Researcher: The target is a bacterial DUF4253 domain-containing protein, possibly just one domain of it: MTEECKFIADFLGCEYEIFENEENDTGIINKFREWSSQGREEGFYPVIIIPSDILAEALELALEDREMENSREEIEKYREEIIKEAESIDVKKFLDERFSEYSEMHEDMDIMGEFLETEPCHGFYSHIDKAAPYNEILLVKIPVKNPWEIAAWIPMGGFNDCPEPAAQAAVFRYWYEKYKAVPAVVTYDVWELKAENPPKTEEEAESLAKEQFSFCYDIVMQAARGWDRIRALASTLKNSSAWYFWWD

The starting nanobody, numbered sequentially along its chain, is: QVQLVESGGGSVQAGGSLRLSCVASGDTFSIILMGWFRQAPGKEREGVAALTPSDGDTYYADSVKGRFTVSLDNAKNTVYLQMNSLKPEDTALYYCAALVSGLPLPLHPHGYDYWGQGTQVTVSA

A model of the two together, with the target as the first chain:
């Protein structure tokens, strides 16, 4: 176990399994599904974590930003503070203000664009490296009843336009209530969510795409030409049970 | 299904050039993006260059702009990466990848569906 992987596992303090040098995702996905079923009865959510030095550093910085020590007691206090702060965030205002800011940056183009033909997305991407297996992948049981609280347990990001953990938790709660979307995969710069009730119409998908653009600028503006529009993102969200966020 | 096979890696002195090739086979009409990625030991995999087969648009990481050129030979289903003015920092295992569905993020690896085995590039000071 690498030092960064051990740090992340110790920071979480949860039951976990390590997958080492896996050449395919069969074992990881089978265990994820098994734990998803088990967690519904036992009160936890499985999360796939790709360890890295950068993620370990983000966890340390999250504590340092609040002048907290790396101890069990203070980590638990951190989680409670983030969860409480998330309850006071006005999600609609948060998303609307970011949408306005991003739209102003692109007043010279039609950021809405057109719907495109594509297939719904149902699978996760981050845990698979088909060219070279990751040395280590963590699967962790996060013992929460409210899945949006996972963002307080794994305070990833801390750079560029990646929202602060309390905002992540608040937005994840909003999407859980609307789409049954649950955080499932995390890296230092990626979240993947699994949505049980995805949008089913173009209108619903467009509404979600605006929100996702507001939450994660880069999944629109870093896309290929013709796909760097909100309706192109919406086309990938219609009937899609897997959602992907990446911040540059 | 799509299969990708890279070739053209090797060792070269700083300032030198190499040309990588990636031959695509199988259901190549479904490909939305072809990309080149690289991974140095102990580093995260990063996007280098990509192109859109349908219109020939290209994308480059800032670190390689002006030095690397990605191109496609449609008749051979082969994508190339011409690497000029190589630096020791370019030393890495280089991968070819293809994206067939989902949101096409040209320089971000997680959306790519099919990958080659990788070819090593080593640049000596």
């Amino acid at each position: 176990m690498t030092e960064e992987c051990k740090f992340i596992a110790d920071f979480l303090g949860c039951e976990y399994e390590i997958f080492e040098n896996e050449e395919n995702d069969t074992g990881i996905i089978n265990k994820f599904r098994e734990w998803s079923s088990q967690g519904r009865e036992e009160g936890f959510y499985p999360v796939i974590i790709i360890p890295s030095d950068i993620l370990a550093e983000a966890l340390e910085l999250a504590l340092e930003d609040r002048e907290m020590e790396n101890s069990r007691e203070e980590i638990e206090k951190y989680r409670e503070e983030i969860i409480k702060e998330a309850e006071s965030i006005d999600v609609k205002k948060f998303l609307d203000e970011r949408f306005s800011e991003y739209s102003e940056m692109h007043e010279d183009m039609d950021i809405m664009g057109e719907f495109l033909e594509t297939e719904p997305c149902h699978g996760f991407y981050s845990h698979i490296d088909k060219a070279a297996p990751y040395n280590e992948i963590l699967l962790v049981k996060i013992p929460v009843k409210n899945p949006w609280e996972i963002a307080a347990w794994i305070p990833m990001g801390g750079f560029n336009d990646c929202p602060e953990p309390a905002a992540q938790a608040a937005v994840f709660r909003y999407w859980y209530e609307k789409y049954k979307a649950v955080p499932a995969v995390v890296t230092y710069d990626v979240w993947e969510l699994k949505a049980e009730n995805p949008p089913k119409t173009e209108e619903e998908a467009e509404s979600l795409a605006k929100e996702q653009f507001s939450f994660c600028y880069d999944i629109v503006m870093q896309a290929a030409r013709g796909w760097d529009r909100i309706r192109a993102l919406a086309s990938t969200l219609k009937n899609s049970s897997a959602w992907y966020f990446w911040w540059d | 299904q799509v299969q990708l096979v890279e070739s053209g890696g090797g060792s070269v002195q700083a300032g030198g050039s190499l040309r990588l090739s990636c031959v695509a086979s199988g259901d190549t009409f479904s490909i939305i993006l072809m990309g080149w990625f690289r991974q140095a030991p102990g580093k995260e995999r990063e996007g280098v260059a990509a192109l859109t087969p349908s219109d020939g648009d290209t994308y480059y990481a800032d670190s390689v702009k002006g030095r690397f050129t990605v191109s496609l030979d449609n008749a051979k289903n082969t994508v190339y990466l011409q690497m000029n003015s190589l630096k020791p920092e370019d030393t890495a295992l280089y991968y070819c990848a293809a994206l067939v569905s989902g949101l096409p993020l040209p320089l971000h690896p997680h959306g790519y569906d099919y990958w080659g085995q990788g070819t090593q590039v080593t640049v000596s000071a």

Modeller: Every structure and outcome here is a model's prediction, with no binding measurements behind it.

Researcher: Step 1 combines Leu33Lys in CDR1 with Pro104Met, His108Tyr and His110Thr in CDR3. What do the original residues do, and what happens?

Modeller: Leu33 grazes the target's Ala224. Pro104 makes a backbone hydrogen bond with that alanine and rests against it and Trp227. Both histidines hydrogen-bond to the target's Tyr244, with His108 also against Trp246 and His110 against Ser126. The modelled interaction gets far weaker, and the nanobody has no reliable placement. No single mutation can be blamed, and the starting design remains our reference.

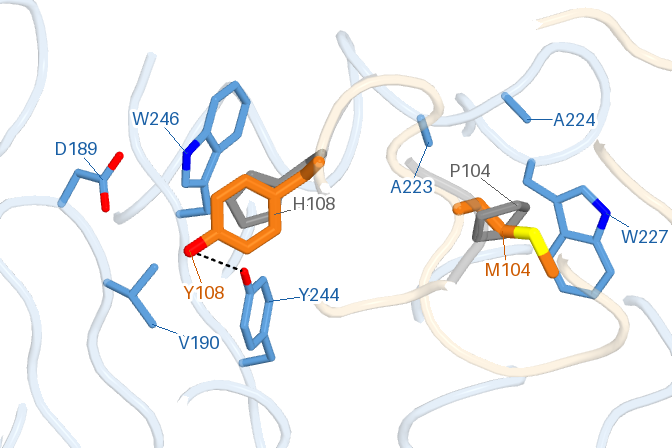
Pro104Met and His108Tyr near the target's Ala224, Trp227, Tyr244 and Trp246, with old side chains gray, new ones orange and target residues blue. These views use one predicted model apiece and draw its polar contacts as dashes; some don't hold up in repeat predictions, and the text doesn't count them.

Researcher: What about Leu105Phe, in CDR3, for step 2?

Modeller: Leu105 lies against the target's Ile219, Gln222 and Ala223. The predicted effect is neutral, so the reference stands. Phenylalanine keeps those neighbours and reaches Tyr244, but the binder's His110 loses its hydrogen bond to that tyrosine, and its Leu103 shifts from Ile219 to Trp227. Gains and losses may cancel.

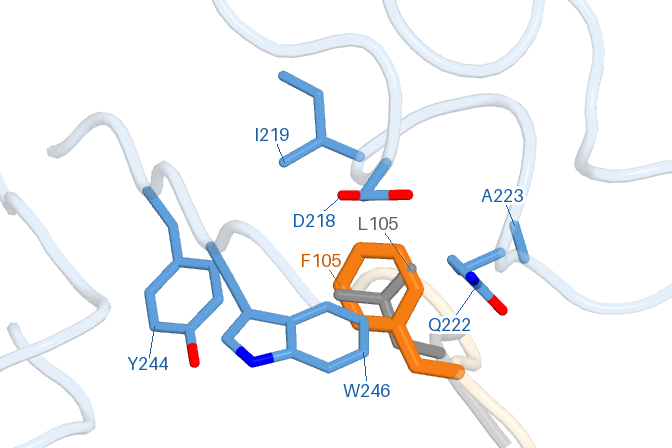
Leu105Phe beside the target's Ile219, Gln222, Ala223 and Tyr244.

Researcher: Step 3 is Leu105Tyr. How does that compare?

Modeller: It replaces the same leucine on Ile219, Gln222 and Ala223. The modelled interaction gets stronger, and this becomes the reference. Tyrosine keeps the packing and hydrogen-bonds to the backbone of the target's Ile219, although the binder's Leu103 leaves that residue. Since phenylalanine brings no benefit, the hydroxyl is the likely source of the gain.

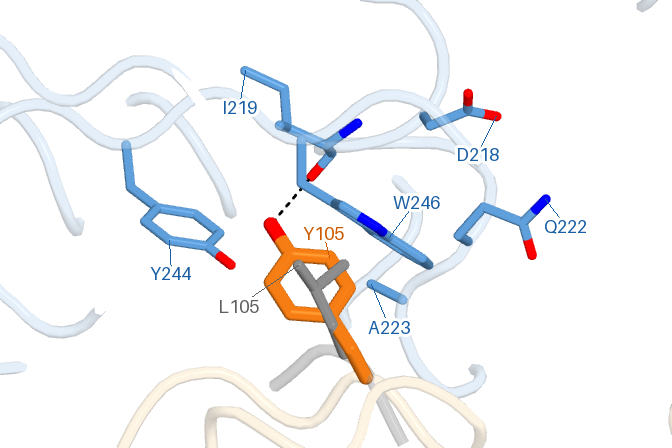
Leu105Tyr with the target's Ile219, Gln222 and Ala223.

Researcher: And Leu103Phe, also in CDR3, at step 4?

Modeller: In the reference, Leu103 touches the target's Trp227 and Thr236. The predicted effect is positive, so Phe103 carries forward. The ring holds both contacts and extends to Ala223, Ala232 and Leu233. A broader side chain probably covers this largely nonpolar patch better, shielding more of it from water.

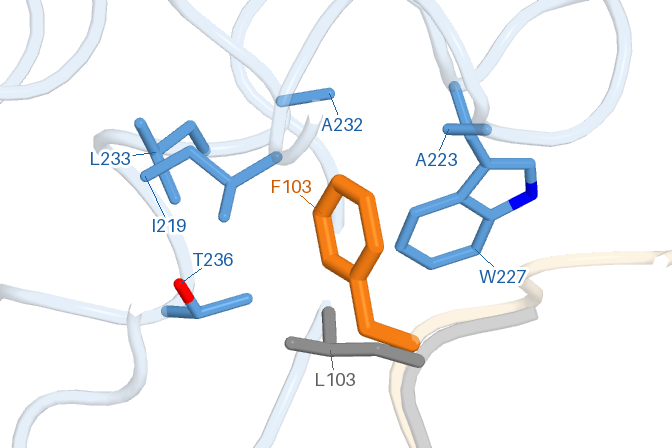
Leu103Phe among the target's Ala223, Trp227, Ala232, Leu233 and Thr236.

Researcher: Step 5 moves to CDR2 with Tyr59Gln. What follows?

Modeller: Tyr59 leans on the target's Ala224 and hydrogen-bonds to the backbone of Arg225. With glutamine the modelled interaction weakens, and we keep tyrosine. The new side chain only brushes Ala223, Ala224 and Arg225. The binder's Asp55 gains a salt bridge to Arg225, but that apparently cannot replace a rigid ring that both packs and positions a hydrogen bond.

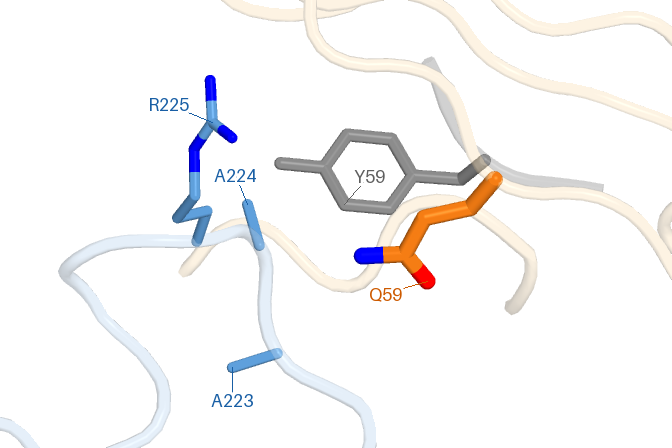
Tyr59Gln next to the target's Ala223, Ala224 and Arg225.

Researcher: How does Phe103Asn fare in step 6?

Modeller: Phe103 spans the target's patch of Ala223, Trp227, Ala232, Leu233 and Thr236. The predicted effect is negative, leaving the reference unchanged. Asparagine retains only Thr236. It is probably too small and polar for this surface, which fits the advantage of phenylalanine over leucine.

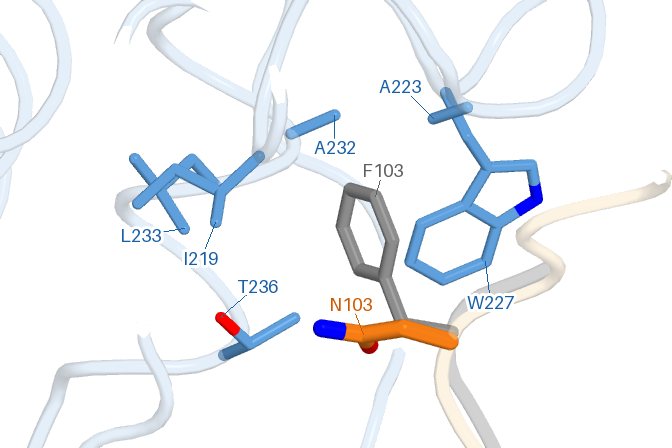
Phe103Asn with the target's Trp227, Ala232, Leu233 and Thr236.

Researcher: Step 7 is Tyr105Phe. What is predicted?

Modeller: Tyr105 has its hydrogen bond to the target's Ile219 backbone and packs there and on Gln222 and Ala223. A weaker modelled interaction results, so tyrosine stays. Phenylalanine preserves the packing and adds Tyr244, but cannot make the bond, and the binder's Phe103 loses Ala232. As the two rings differ only by a hydroxyl, this supports the reading of step 3.

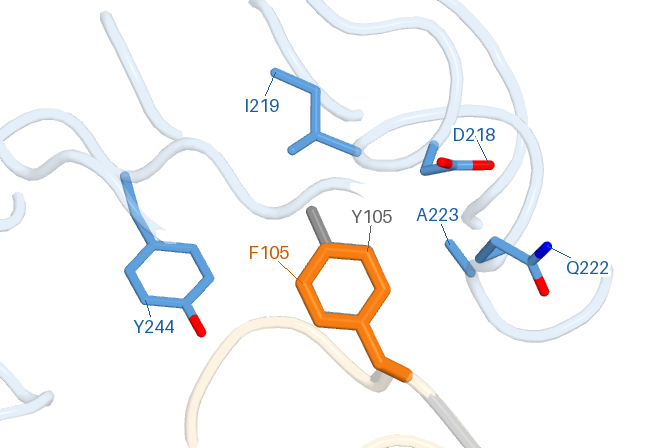
Tyr105Phe near the target's Ile219, Gln222, Ala223 and Tyr244.

Researcher: Step 8 brings Thr28Ile in CDR1 together with Gly102Asp, Pro104His and His108Ser in CDR3. What happens?

Modeller: Thr28 and Gly102 have no lasting contact with the target. Pro104 has its backbone bond to Ala224 and packs there and on Trp227, while His108 packs on and hydrogen-bonds to Tyr244 and Trp246. Together the mutations strengthen the modelled interaction, and all enter the reference.

Ile28 still has no steady partner, but Asp102 hydrogen-bonds to the target's Thr118. His104 keeps the backbone bond and the Trp227 contact, and Ser108 still bonds to Tyr244 and touches Trp246. The binder's Phe103 trades Ala223, Trp227 and Ala232 for Tyr125 and Tyr244, and its framework Glu44 meets Ser52. The loop may be settling into a better fit, though no mutation can be credited individually.

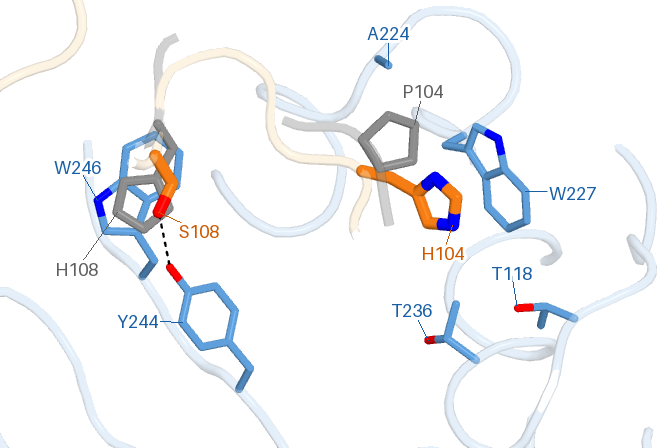
Pro104His and His108Ser with the target's Ala224, Trp227, Tyr244 and Trp246.

Researcher: What comes of Asp102Glu, Phe103Met, His110Asp and Asp113Ser, all in CDR3, at step 9?

Modeller: Asp102 bonds to the target's Thr118, and Phe103 rests on Tyr125 and Tyr244. His110 touches those tyrosines and Ser126, hydrogen-bonding to Tyr244, while Asp113 forms a salt bridge with Lys130. The predicted effect is negative, and none is kept.

Glu102, Met103 and Asp110 retain their predecessors' partners, and Asp110 adds a bond to Tyr134. Ser113, however, hardly reaches Lys130, which the binder's Trp115 also leaves. Losing the charge pair is a plausible cause, but the other mutations may contribute.

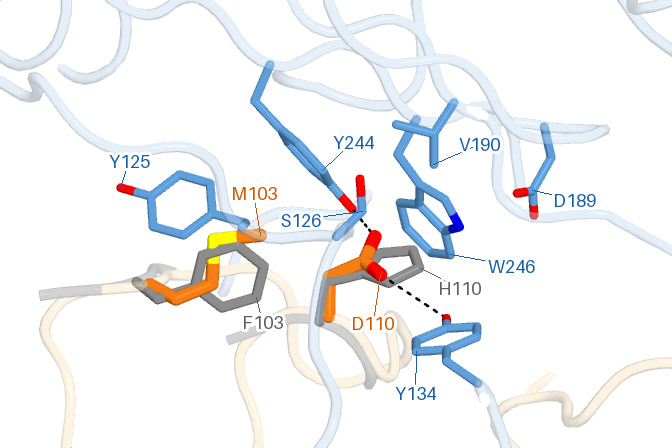
His110Asp and Phe103Met around the target's Tyr125, Ser126, Tyr134 and Tyr244.

Researcher: And Asp113Val alone, in step 10?

Modeller: Asp113 is the acidic partner of the target's Lys130. The modelled interaction gets weaker, so aspartate remains. Valine merely skims Lys130 and Ala131, and the binder's Trp115 again loses the lysine, although its Glu44 picks up Ile54. The salt bridge seems useful in itself and may also hold the lysine against Trp115.

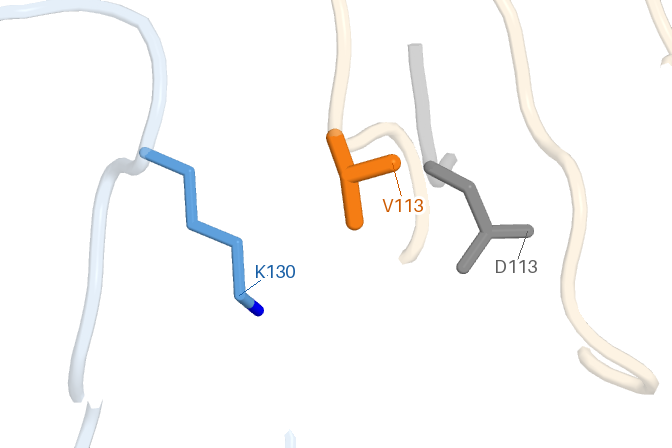
Asp113Val beside the target's Lys130.

Researcher: Step 11 is His110Asn. How does it turn out?

Modeller: His110 sits against the target's Tyr125, Ser126 and Tyr244, with a hydrogen bond to Tyr244. The effect is predicted to be negative, and the reference holds. Asparagine keeps all those contacts, and the only loss is between the binder's Tyr105 and the target's Gln222. The contacts explain little here; perhaps histidine's ring fills the space more snugly.

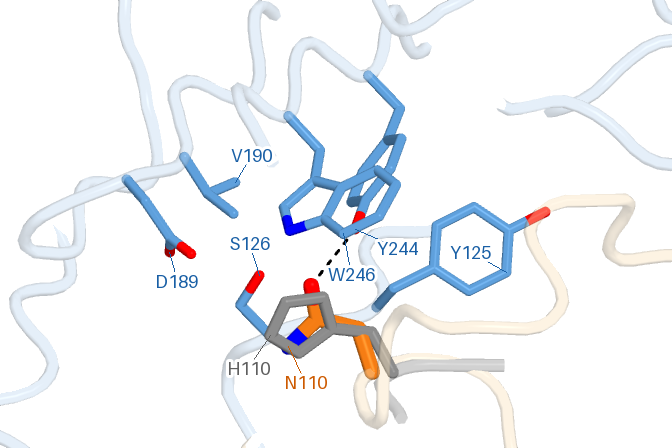
His110Asn near the target's Tyr125, Ser126 and Tyr244.

Researcher: Step 12 combines Tyr105Gly, His110Phe, Gly111Trp and Asp113Gln in CDR3. What is the result?

Modeller: Tyr105 bonds to the target's Ile219 backbone and now also packs on Gln222, Ala223, Tyr244 and Trp246. His110 bonds to Tyr244, Gly111 lightly touches Tyr125 and Lys130, and Asp113 pairs with that lysine. The modelled interaction becomes much weaker, and the set is dropped. No dependable binding pose emerges. Removing several anchors while adding bulk at a glycine could explain this, but the effects cannot be separated.

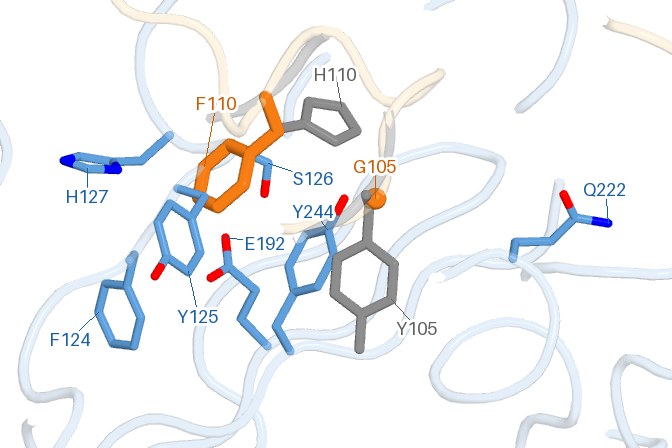
His110Phe and Tyr105Gly, laid onto the reference's pose, near the target's Tyr125, Ser126, Gln222 and Tyr244.

Researcher: What does His110Lys do in step 13?

Modeller: It replaces the histidine that touches the target's Tyr125 and Ser126 and bonds to Tyr244. The predicted effect is strongly negative, so histidine stays. Lysine keeps Tyr125 and Ser126 but leaves Tyr244 and bonds to Tyr134 instead. The binder's Tyr105 also loses Gln222 and Trp246. A long, charged chain probably fits poorly and unsettles the loop, whereas asparagine, which holds on to Tyr244, costs less.

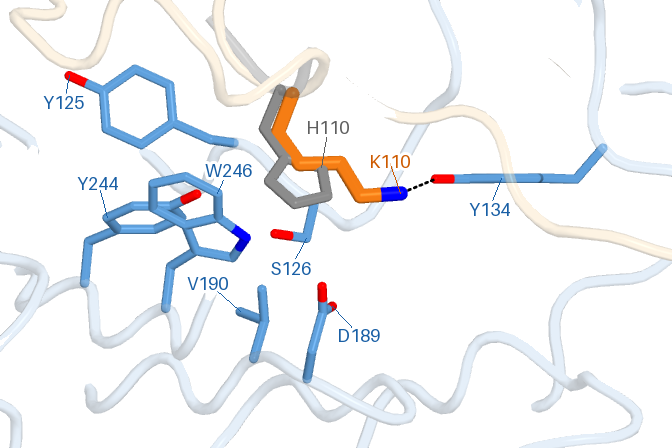
His110Lys with the target's Tyr125, Ser126, Tyr134 and Tyr244.

Researcher: And Tyr112Arg, in CDR3, at step 14?

Modeller: Tyr112 makes only glancing contact with the target's Lys130. The modelled interaction weakens, and the reference is retained. Arginine finds no steady partner. The binder's His110 stops packing on Tyr244, and its Trp115 loses Lys130 while gaining a hydrogen bond to Asp129. The tyrosine may support the loop's shape, or a positive charge may be unwelcome near the lysine.

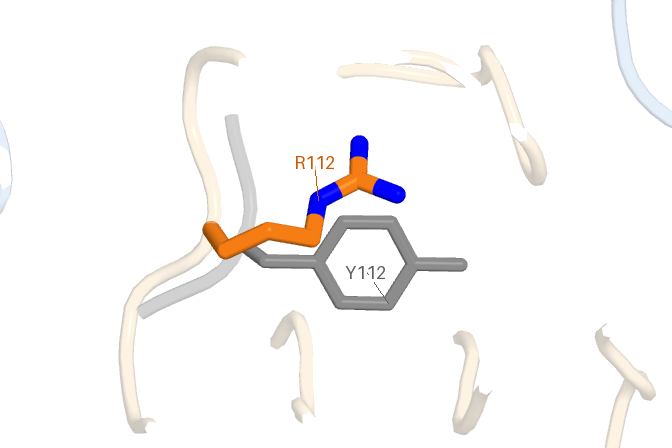
Tyr112Arg, with no target residue close enough to be drawn.

Researcher: Which design is best overall?

Modeller: The one from step 8, carrying Thr28Ile, Gly102Asp, Leu103Phe, Pro104His, Leu105Tyr and His108Ser. Its modelled interaction is far stronger than the starting design's, and its interface is confidently predicted: QVQLVESGGGSVQAGGSLRLSCVASGDIFSIILMGWFRQAPGKEREGVAALTPSDGDTYYADSVKGRFTVSLDNAKNTVYLQMNSLKPEDTALYYCAALVSDFHYPLSPHGYDYWGQGTQVTVSA

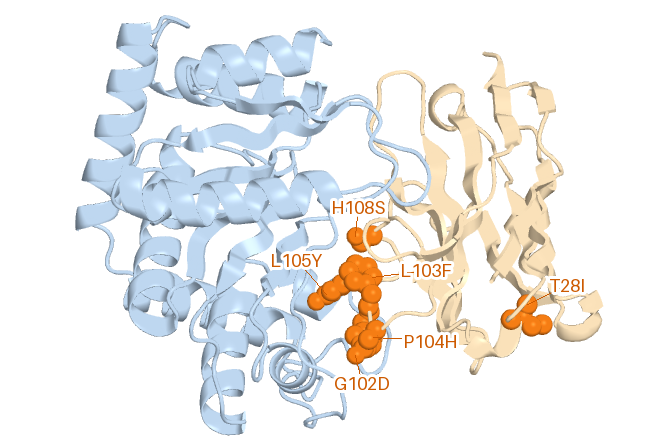
The whole final complex, with the target pale blue, the binder pale orange and side chains that differ from the start as orange spheres.

Researcher: So what does this target want from a binder?

Modeller: The predictions favor a CDR3 that combines aromatic packing with well-placed hydrogen bonds. That means a large nonpolar ring at binder position 103, tyrosine at 105 to reach the target's Ile219 backbone, and histidine at 110 against Tyr244. Around that core, they favor Tyr59 at the target's Ala224 and Arg225, an acidic residue at 113 for Lys130, and keeping Tyr112. Asp102, His104 and Ser108 are supported only as part of a group.

They argue against a small polar side chain at 103, removing the hydroxyl at 105, glutamine at 59, neutralizing 113, arginine at 112, and asparagine or especially lysine at 110.